The surface that this minibinder covers is a largely nonpolar patch on an HIT domain-containing protein from Actinomycetes, edged with polar groups. HIT domains take their name from a histidine triad motif. The structures described here are computed, and the changes in binding are a model's predictions, not observations.

Target sequence: MCALGASATDAQIIYKDRAWTAASPVPVPGWIMLFSNRHNEGVWELGVDEAAQFGRLTVLLTGALKEVCDADRVYVMYAGETSLHFHAMLMARGADIPDEWRGPALINQHSELLDPDRANDVLASLRKKLDVMSS

Starting binder sequence: SEPEEVREIAEEFLRELRERLEKATSPSTRKYISKMIELLSGAKGSSAESILKTLETAYQLANFDLMMGGGDDPELVREIEAVMEEVREIMNR

A model of the two together, with the target as the first chain:
Amino acid sequence: MCALGASATDAQIIYKDRAWTAASPVPVPGWIMLFSNRHNEGVWELGVDEAAQFGRLTVLLTGALKEVCDADRVYVMYAGETSLHFHAMLMARGADIPDEWRGPALINQHSELLDPDRANDVLASLRKKLDVMSS
Amino acid sequence: SEPEEVREIAEEFLRELRERLEKATSPSTRKYISKMIELLSGAKGSSAESILKTLETAYQLANFDLMMGGGDDPELVREIEAVMEEVREIMNR
């Protein structure tokens, strides 16, 4: 993860509250990063209210991704080995993804999956869906 | 001549990327530099806006690759950012 808050532009952010930010980390359609606003270095350091909101947002965002991207699955993954600030990758996996790319290693195919126009269309659809749900 | 200036900047940056690719040894670094060359080569004859969008994609790709622990050229991230700013300044004249 590049420097949090400093690297994400308003155009990349689709959701933000006091504890969490969801943003596009790379212009691959249906890839969203959900990261904590307060510096935490793992799920074990989340406060109870932060953790509860993380669970709610994970369900909300993966459901929205599955619908908007017409995805077969939406992966939820974090390891924190390189960037310590807590974040989870949410990756919509459609039927068009080759079998050999499926699973956790999908994240390594980011340069092959770039599609900025489609990614921006997905972000716009997600924002619209989240505004209706949150208002 | 905004379009010509931006295209010349893109051409010069393409030359720099090709030189970096020749020197790069990490497979991850070579992969994303190759992708940047591909993207920018496709956009260089286009509008200044299209070139800027392509640079923004390259910037996001480079930052994401560093986050993943694959990229080993953080100076390239700064150079892409500098080129983007130069293009933006020309477009805002």
């Amino acid at each position: 993860m590049c420097a949090l808050g400093a690297s994400a532009t308003d155009a990349q952010i689709i959701y933000k509250d006091r504890a969490w930010t969801a943003a596009s980390p790379v212009p691959v359609p249906g890839w969203i990063m959900l990261f904590s606003n307060r510096h935490n270095e793992g799920v074990w350091e989340l406060g109870v209210d932060e953790a509860a909101q993380f669970g709610r947002l994970t369900v909300l965002l993966t459901g929205a991704l599955k619908e908007v991207c017409d995805a077969d699955r939406v992966y939820v993954m974090y390891a924190g080995e390189t960037s310590l600030h807590f974040h989870a990758m949410l990756m919509a996996r459609g039927a068009d993804i080759p079998d050999e790319w499926r699973g956790p290693a999908l994240i390594n195919q980011h340069s092959e999956l770039l599609d900025p126009d489609r990614a921006n269309d997905v972000l716009a659809s997600l924002r619209k869906k989240l505004d209706v749900m949150s208002s | 001549s905004e379009p010509e200036e931006v295209r010349e900047i893109a051409e010069e940056f393409l030359r720099e990327l090709r030189e970096r690719l020749e020197k790069a040894t990490s497979p991850s670094t070579r992969k994303y530099i190759s992708k940047m060359i591909e993207l920018l080569s496709g956009a260089k004859g286009s509008s200044a806006e299209s070139i800027l969008k392509t640079l923004e994609t390259a910037y996001q790709l480079a930052n994401f690759d560093l986050m993943m622990g694959g990229g080993d050229d953080p100076e390239l991230v700064r150079e892409i950012e500098a080129v983007m700013e130069e293009v933006r300044e020309i477009m805002n004249r």

On the target, the patch combines strand residues W31, M33, H87 and M89, loop residues S24, P25, V26, P27 and L114, and helix residues that include I107, H110, S111 and E112. The binder meets it mainly with helix 3, while helix 2 lies along one edge.

In the starting design, binder F64 reaches deepest, touching target P25, V26, W31, M89, I107 and H110. Around it on helix 3, T57 and Q60 rest against P27, L61 against L114, M67 against M33, and M68 against I107, while D65 hydrogen-bonds to H110. From helix 2, K35 lies against L114. Each design below changes one or two binder residues of the parent sequence, which is the best sequence so far.

## K31L + M67I

The double mutation K31L + M67I is less likely to bind than the parent sequence, by the model, so the parent stays. On helix 2, K31 lightly touches target N108, Q109, S111 and E112; L31 keeps only faint contact with S111 and E112. On helix 3, M67 gives up M33 for I67's contacts with A3 and L4. Losing a positive charge near E112 may contribute, but the pair does not show which mutation matters.

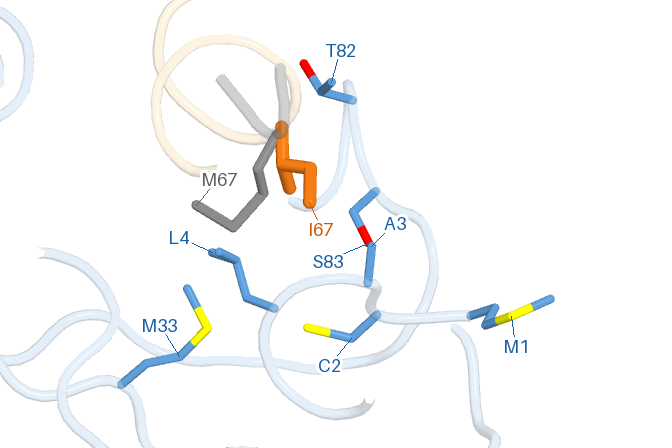
M67I in close-up, with the old side chain in gray, the new one in orange and target residues, including A3, L4 and M33, in blue. Only one of the repeated predictions is pictured each time, with dashes for its possible hydrogen bonds; the text goes by what most predictions agree on, which may be fewer bonds.

## F64M + M67G

Combining F64M with M67G gives a design far inferior to the parent sequence by the score, and neither mutation is kept. F64 fills the nonpolar center of the interface, and M67 beside it touches M33. The model places neither M64 nor G67 with confidence, so their new contacts cannot be read. Plausibly, the loss of an aromatic ring and of a whole side chain leaves the center poorly filled, though the two effects cannot be separated.

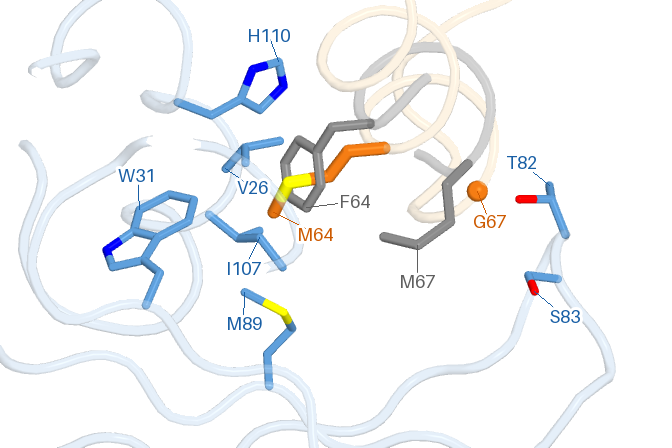
F64M and M67G, shown with target residues that include V26, W31, M89, I107 and H110.

## L61A + M68I

With L61A and M68I together, the design is superior to the parent sequence by the score, and both mutations carry forward. A61 is much smaller than leucine yet still meets target L114. I68 keeps M68's contact with I107 and adds H110. Elsewhere, K31 gains a hydrogen bond to Q109, and D65 now rests against H110 as well as bonding to it. The added contacts around H110 may help, but the pair leaves each mutation's share unknown.

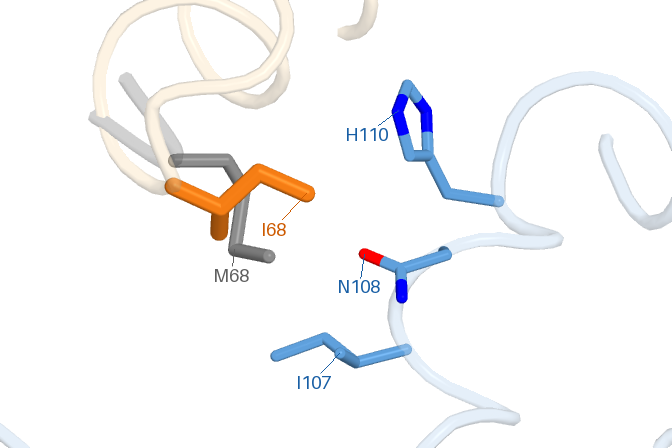
M68I beside target residues I107, N108 and H110.

## Q60R

Q60R, made alone, is more likely to bind than the parent sequence, by the model, and becomes part of the new parent. Q60 sits on helix 3 against target P27. R60 keeps that contact, adds Q12 and V26, and hydrogen-bonds to S24, both to its backbone and to the residue's side chain. The likely reason is that arginine is longer than glutamine and can reach the polar groups of this loop while still lying against its nonpolar residues.

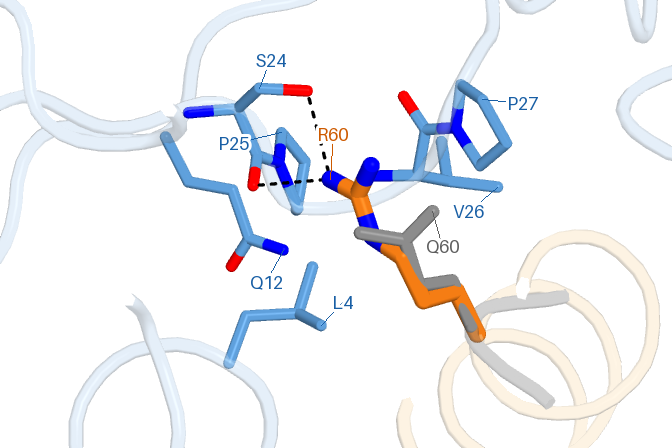
Q60R at the loop formed by target S24, P25, V26 and P27, with L4 and Q12 nearby.

## Y32V + M67N

The parent sequence is inferior by the score to the design carrying Y32V + M67N, so both mutations are adopted. On helix 2, Y32 only grazes target S111, and V32 only grazes H110. On helix 3, M67 exchanges its contact with M33 for N67's contact with L4, and T57 loses its contact with P27. These contacts do not explain the gain: a polar asparagine against a leucine is no obvious improvement, and the two mutations are not tested apart.

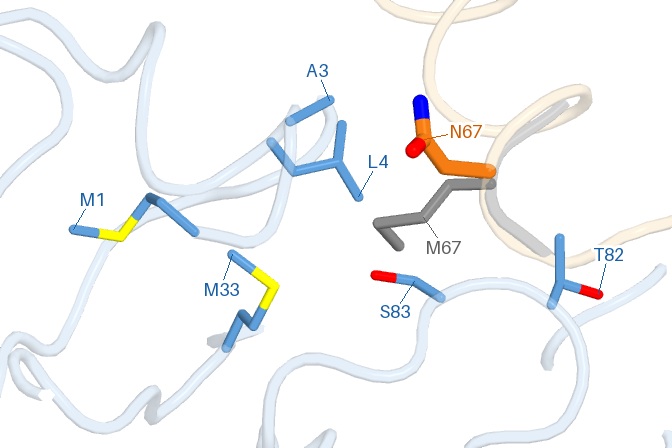
M67N with target residues that include A3, L4 and M33.

## T57W

T57W makes the design much less likely to bind than the parent sequence, by the model, and T57 is retained. In this parent, T57 lies against target P116. W57 instead touches Q12, S24, P27, N120 and L123 and hydrogen-bonds to N120. K31 also gains a salt bridge with E112, but R60 loses V26 and its hydrogen bond to the side chain of S24. Tryptophan's bulk may cost more than its extra contacts return.

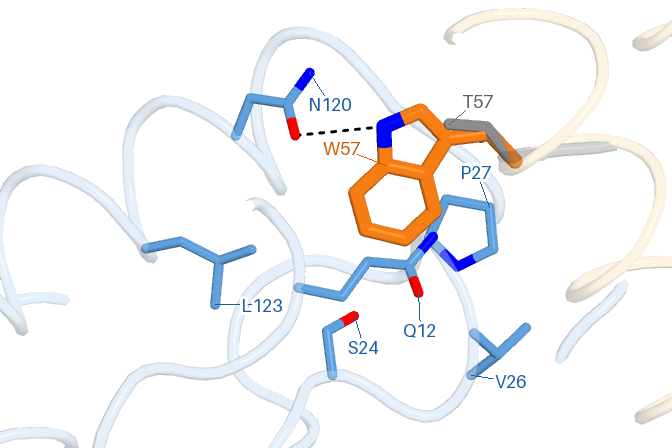
T57W, with the old binder laid onto the new pose and target residues including S24, P27, N120 and L123 drawn.

## E79K

Replacing E79 with lysine leaves the design on a par with the parent sequence by the score, and the parent stays. E79 lies on helix 4 and has no lasting contact with the target; neither does K79. Reversing the charge here changes little in the prediction, probably because the side chain stays away from the interface.

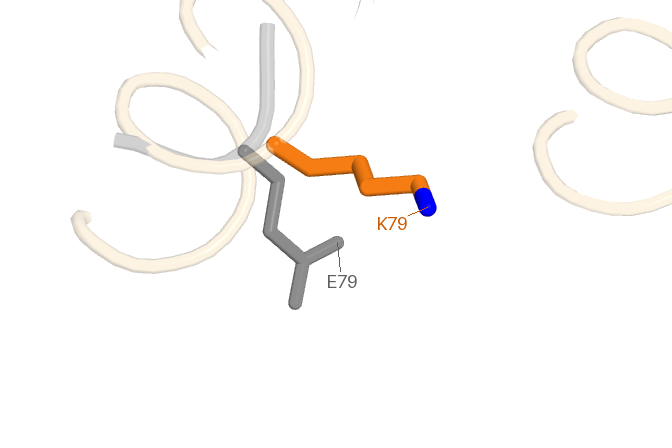
E79K on helix 4, where no target residue is close enough to be drawn.

## D65T

D65T is about as likely to bind as the parent sequence, by the model, so D65 remains. D65 both hydrogen-bonds to target H110 and rests against it; T65 keeps the hydrogen bond but not the packing. K31 gains a hydrogen bond to the backbone of N108, and K53 forms a salt bridge with D117. One inference is that a small polar side chain can stand in for the acid here, so the negative charge is not essential.

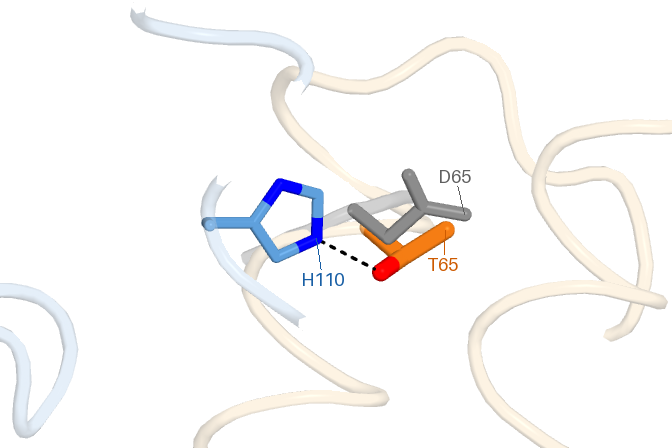
D65T facing target residue H110.

## F64E + L66A

The pair F64E + L66A is far inferior to the parent sequence by the score and is discarded. F64 touches six target residues; E64 keeps only V26 and H110, losing P25, W31, M89 and I107. At position 66, leucine and alanine alike just brush T82. New contacts elsewhere, K53 with D117 and T57 with P27, do not rescue the prediction. A charged side chain probably suits this nonpolar pocket poorly, although L66A is not isolated.

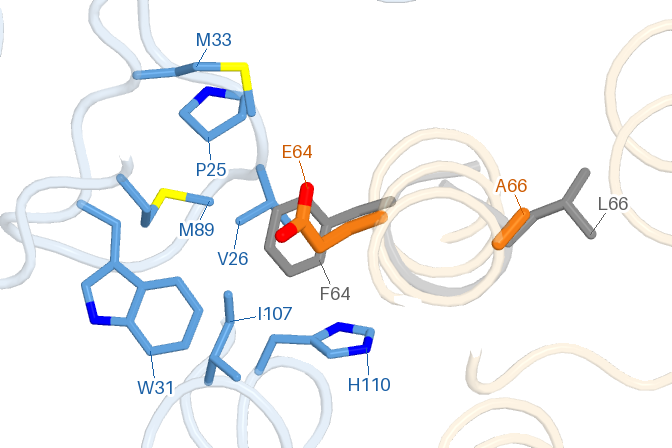
F64E and L66A near target residues that include W31, M33, M89, I107 and H110.

## F64W

On its own, F64W yields a design much less likely to bind than the parent sequence, by the model, and F64 stays. W64 keeps every contact that F64 makes, with P25, V26, W31, M89, I107 and H110, and adds L4. T57 also gains P27. The contact list therefore gives no reason for the drop. Tryptophan is aromatic like phenylalanine but larger, so a tight fit around this position is a reasonable suspicion.

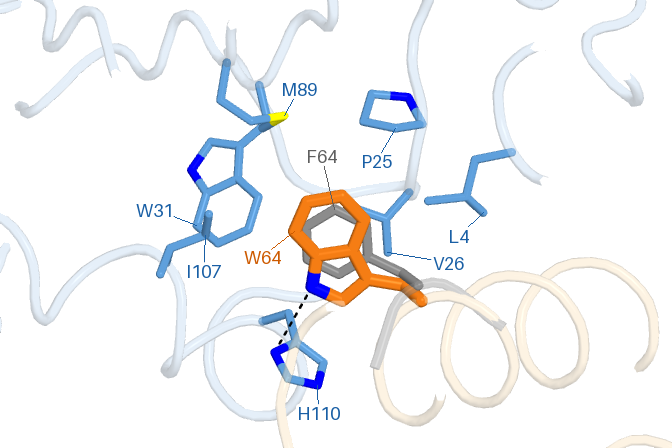
F64W among target residues L4, P25, V26, W31, M89, I107 and H110.

## G69L

G69L is superior to the parent sequence by the score and joins the new parent. G69, near the end of helix 3, has no steady contact with the target; L69 lies against I107 and H110. K35 gains packing and a salt bridge with E112, and the backbone of A61 hydrogen-bonds to H110. In exchange, D65 no longer packs against H110, nor I68 against I107. The simplest inference is that leucine supplies a nonpolar side chain where glycine has none.

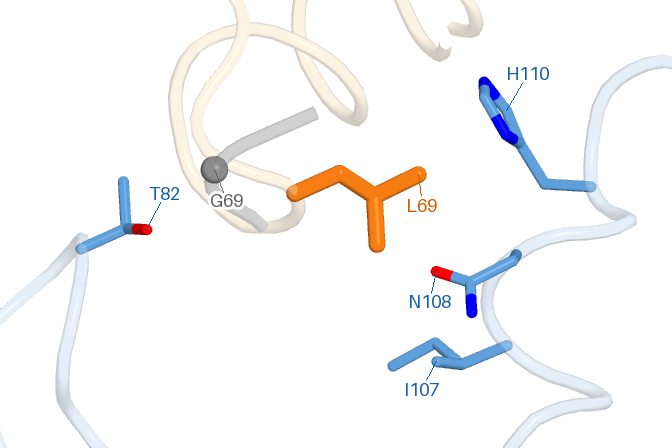
G69L with target residues T82, I107, N108 and H110.

## T57W in the G69L parent

Made again in this newer parent, T57W is far inferior by the score, and T57 is kept. Here T57 rests against target L114, whereas W57 moves to P116. K35 loses both its packing and its salt bridge with E112. As before, the much larger tryptophan appears poorly suited to this position, and here it comes with the loss of a charged contact nearby.

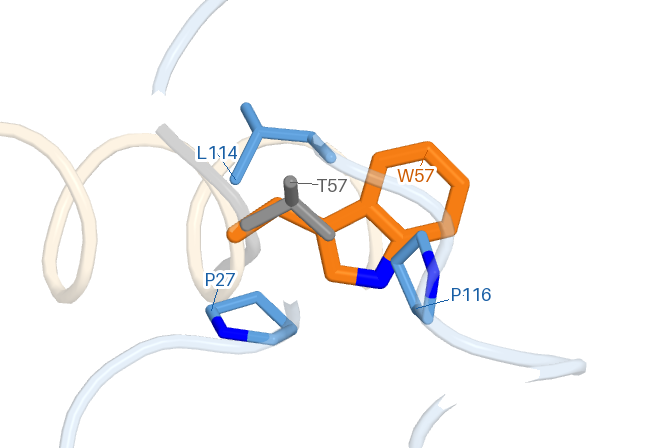
T57W in the newer parent, with target residues P27, L114 and P116.

## K31L + L39A

Together, K31L and L39A leave the design less likely to bind than the parent sequence, by the model, and neither is adopted. K31 grazes target N108, Q109 and S111, while L31 makes firmer contact with S111 and E112. L39 only brushes L114, and A39 does not settle on the target at all. T57 picks up P116. Removing a positive charge beside E112 could matter more than the added packing, but L39A may share the cost.

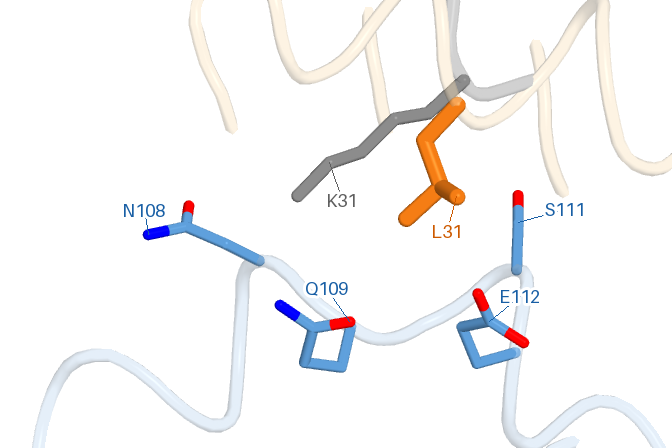
K31L beside target residues N108, Q109, S111 and E112.

## K31R + E79K

K31R + E79K scores about level with the parent sequence, which is left unchanged. On helix 2, K31's light contacts with N108, Q109 and S111 give way to a hydrogen bond from R31 to the backbone of N108. On helix 4, neither E79 nor K79 has lasting contact with the target. Arginine keeps lysine's positive charge, which may be why the exchange at position 31 is tolerated.

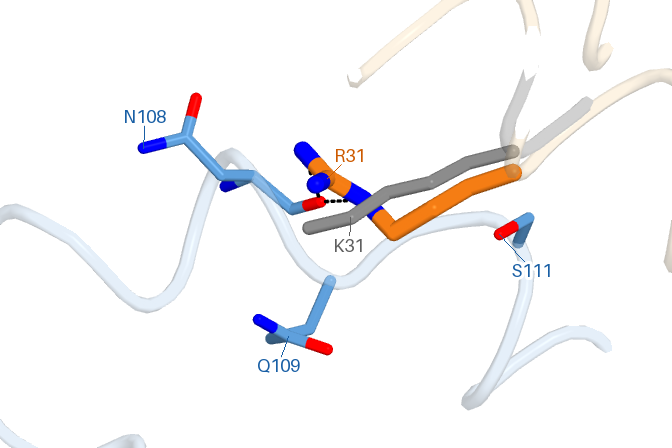
K31R with target residues N108, Q109 and S111.

## D65Q

By the model, D65Q is neither more nor less likely to bind than the parent sequence, and D65 stays. In this parent D65 only skims target H110, while Q65 rests against it. K31 gains a hydrogen bond to Q109 and packing on E112, but N67 loses L4 and L69 loses H110. The gains and losses may offset one another. Glutamine is polar but uncharged, so again the acid's charge seems dispensable.

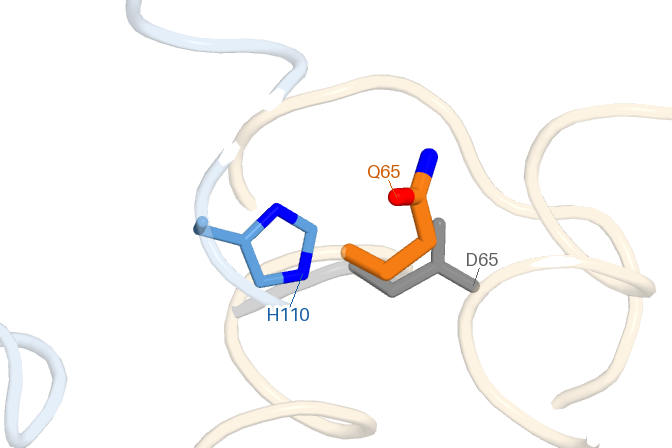
D65Q at target residue H110.

## R88A

R88A matches the parent sequence by the score, and R88 is kept. This helix 4 position has no steady contact with the target either as arginine or as alanine. Shortening the side chain and removing its charge therefore takes nothing visible from the interface, which fits the unchanged prediction.

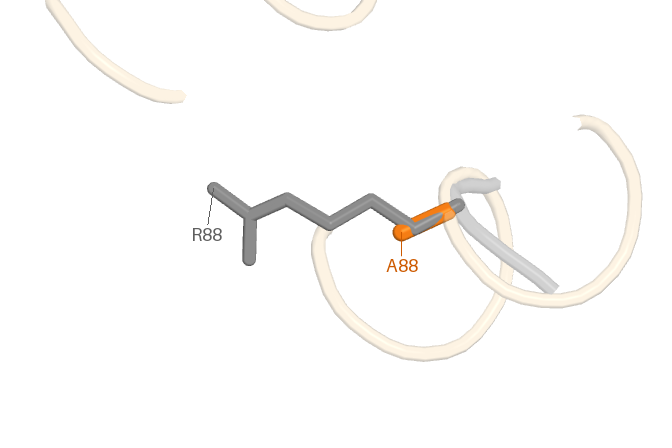
R88A on helix 4, with no target residue near enough to be drawn.

## K35L + L66I

With K35L + L66I, the design is far less likely to bind than the parent sequence, by the model, and both mutations are dropped. K35 lies against target S111 and E112 and forms a salt bridge with E112. L35 keeps S111 and gains L114 but loses E112 entirely. Position 66 merely skims T82 before and after, and K31 gains a hydrogen bond to Q109. Loss of the charge pairing is a likely contributor, though L66I could add to the damage.

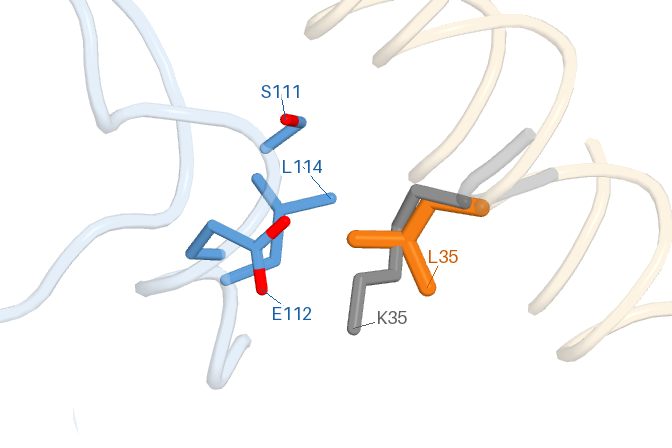
K35L with target residues S111, E112 and L114.

## What this target wants from a binder

The overall best is the parent sequence that stands after G69L. It carries Y32V, Q60R, L61A, M67N, M68I and G69L, and is far superior to the starting design by the score.

Final binder sequence: SEPEEVREIAEEFLRELRERLEKATSPSTRKVISKMIELLSGAKGSSAESILKTLETAYRAANFDLNILGGDDPELVREIEAVMEEVREIMNR

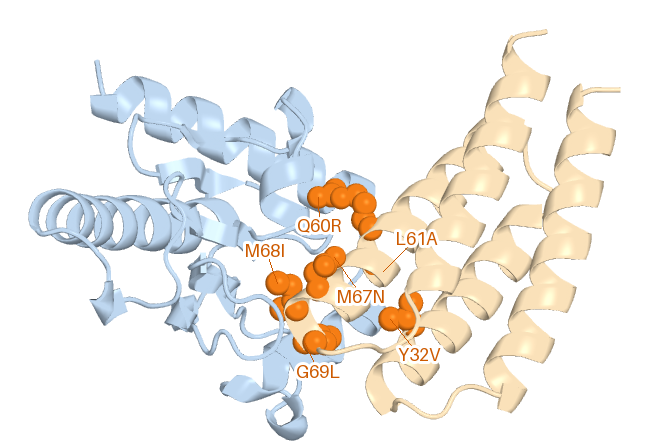
The whole final complex, with the target in pale blue, the binder in pale orange and the side chains that differ from the start as orange spheres.

The predictions favor a nonpolar center built on F64, which meets target P25, V26, W31, M89, I107 and H110. Phenylalanine is the residue to keep: tryptophan alone is predicted to be much worse, and methionine and glutamate are too, each alongside a second mutation. Next to it, leucine at position 69 is favored over glycine for its contacts with I107 and H110. Isoleucine at 68 and alanine at 61 arrive together in a better design, so their separate merits remain open.

At the rim, the predictions favor side chains that can bond to polar groups. R60 suits the loop around S24, where it also lies against V26 and P27. A positive charge at 35 appears useful opposite E112, and one at 31 seems preferable to leucine, though both leucine tests include other mutations. Position 65, facing H110, accepts aspartate, threonine or glutamine.

Position 57 calls for something small like threonine; tryptophan is predicted to be much worse in both parents tested. Position 67 is less clear. Asparagine appears in a better design, and isoleucine and glycine in worse ones, but always with a partner. Positions 79 and 88 lie away from the target, and the mutations tried there change little in the prediction. Above all, the model advises against putting charge or extra bulk at the center, and more contacts alone do not guarantee a better prediction.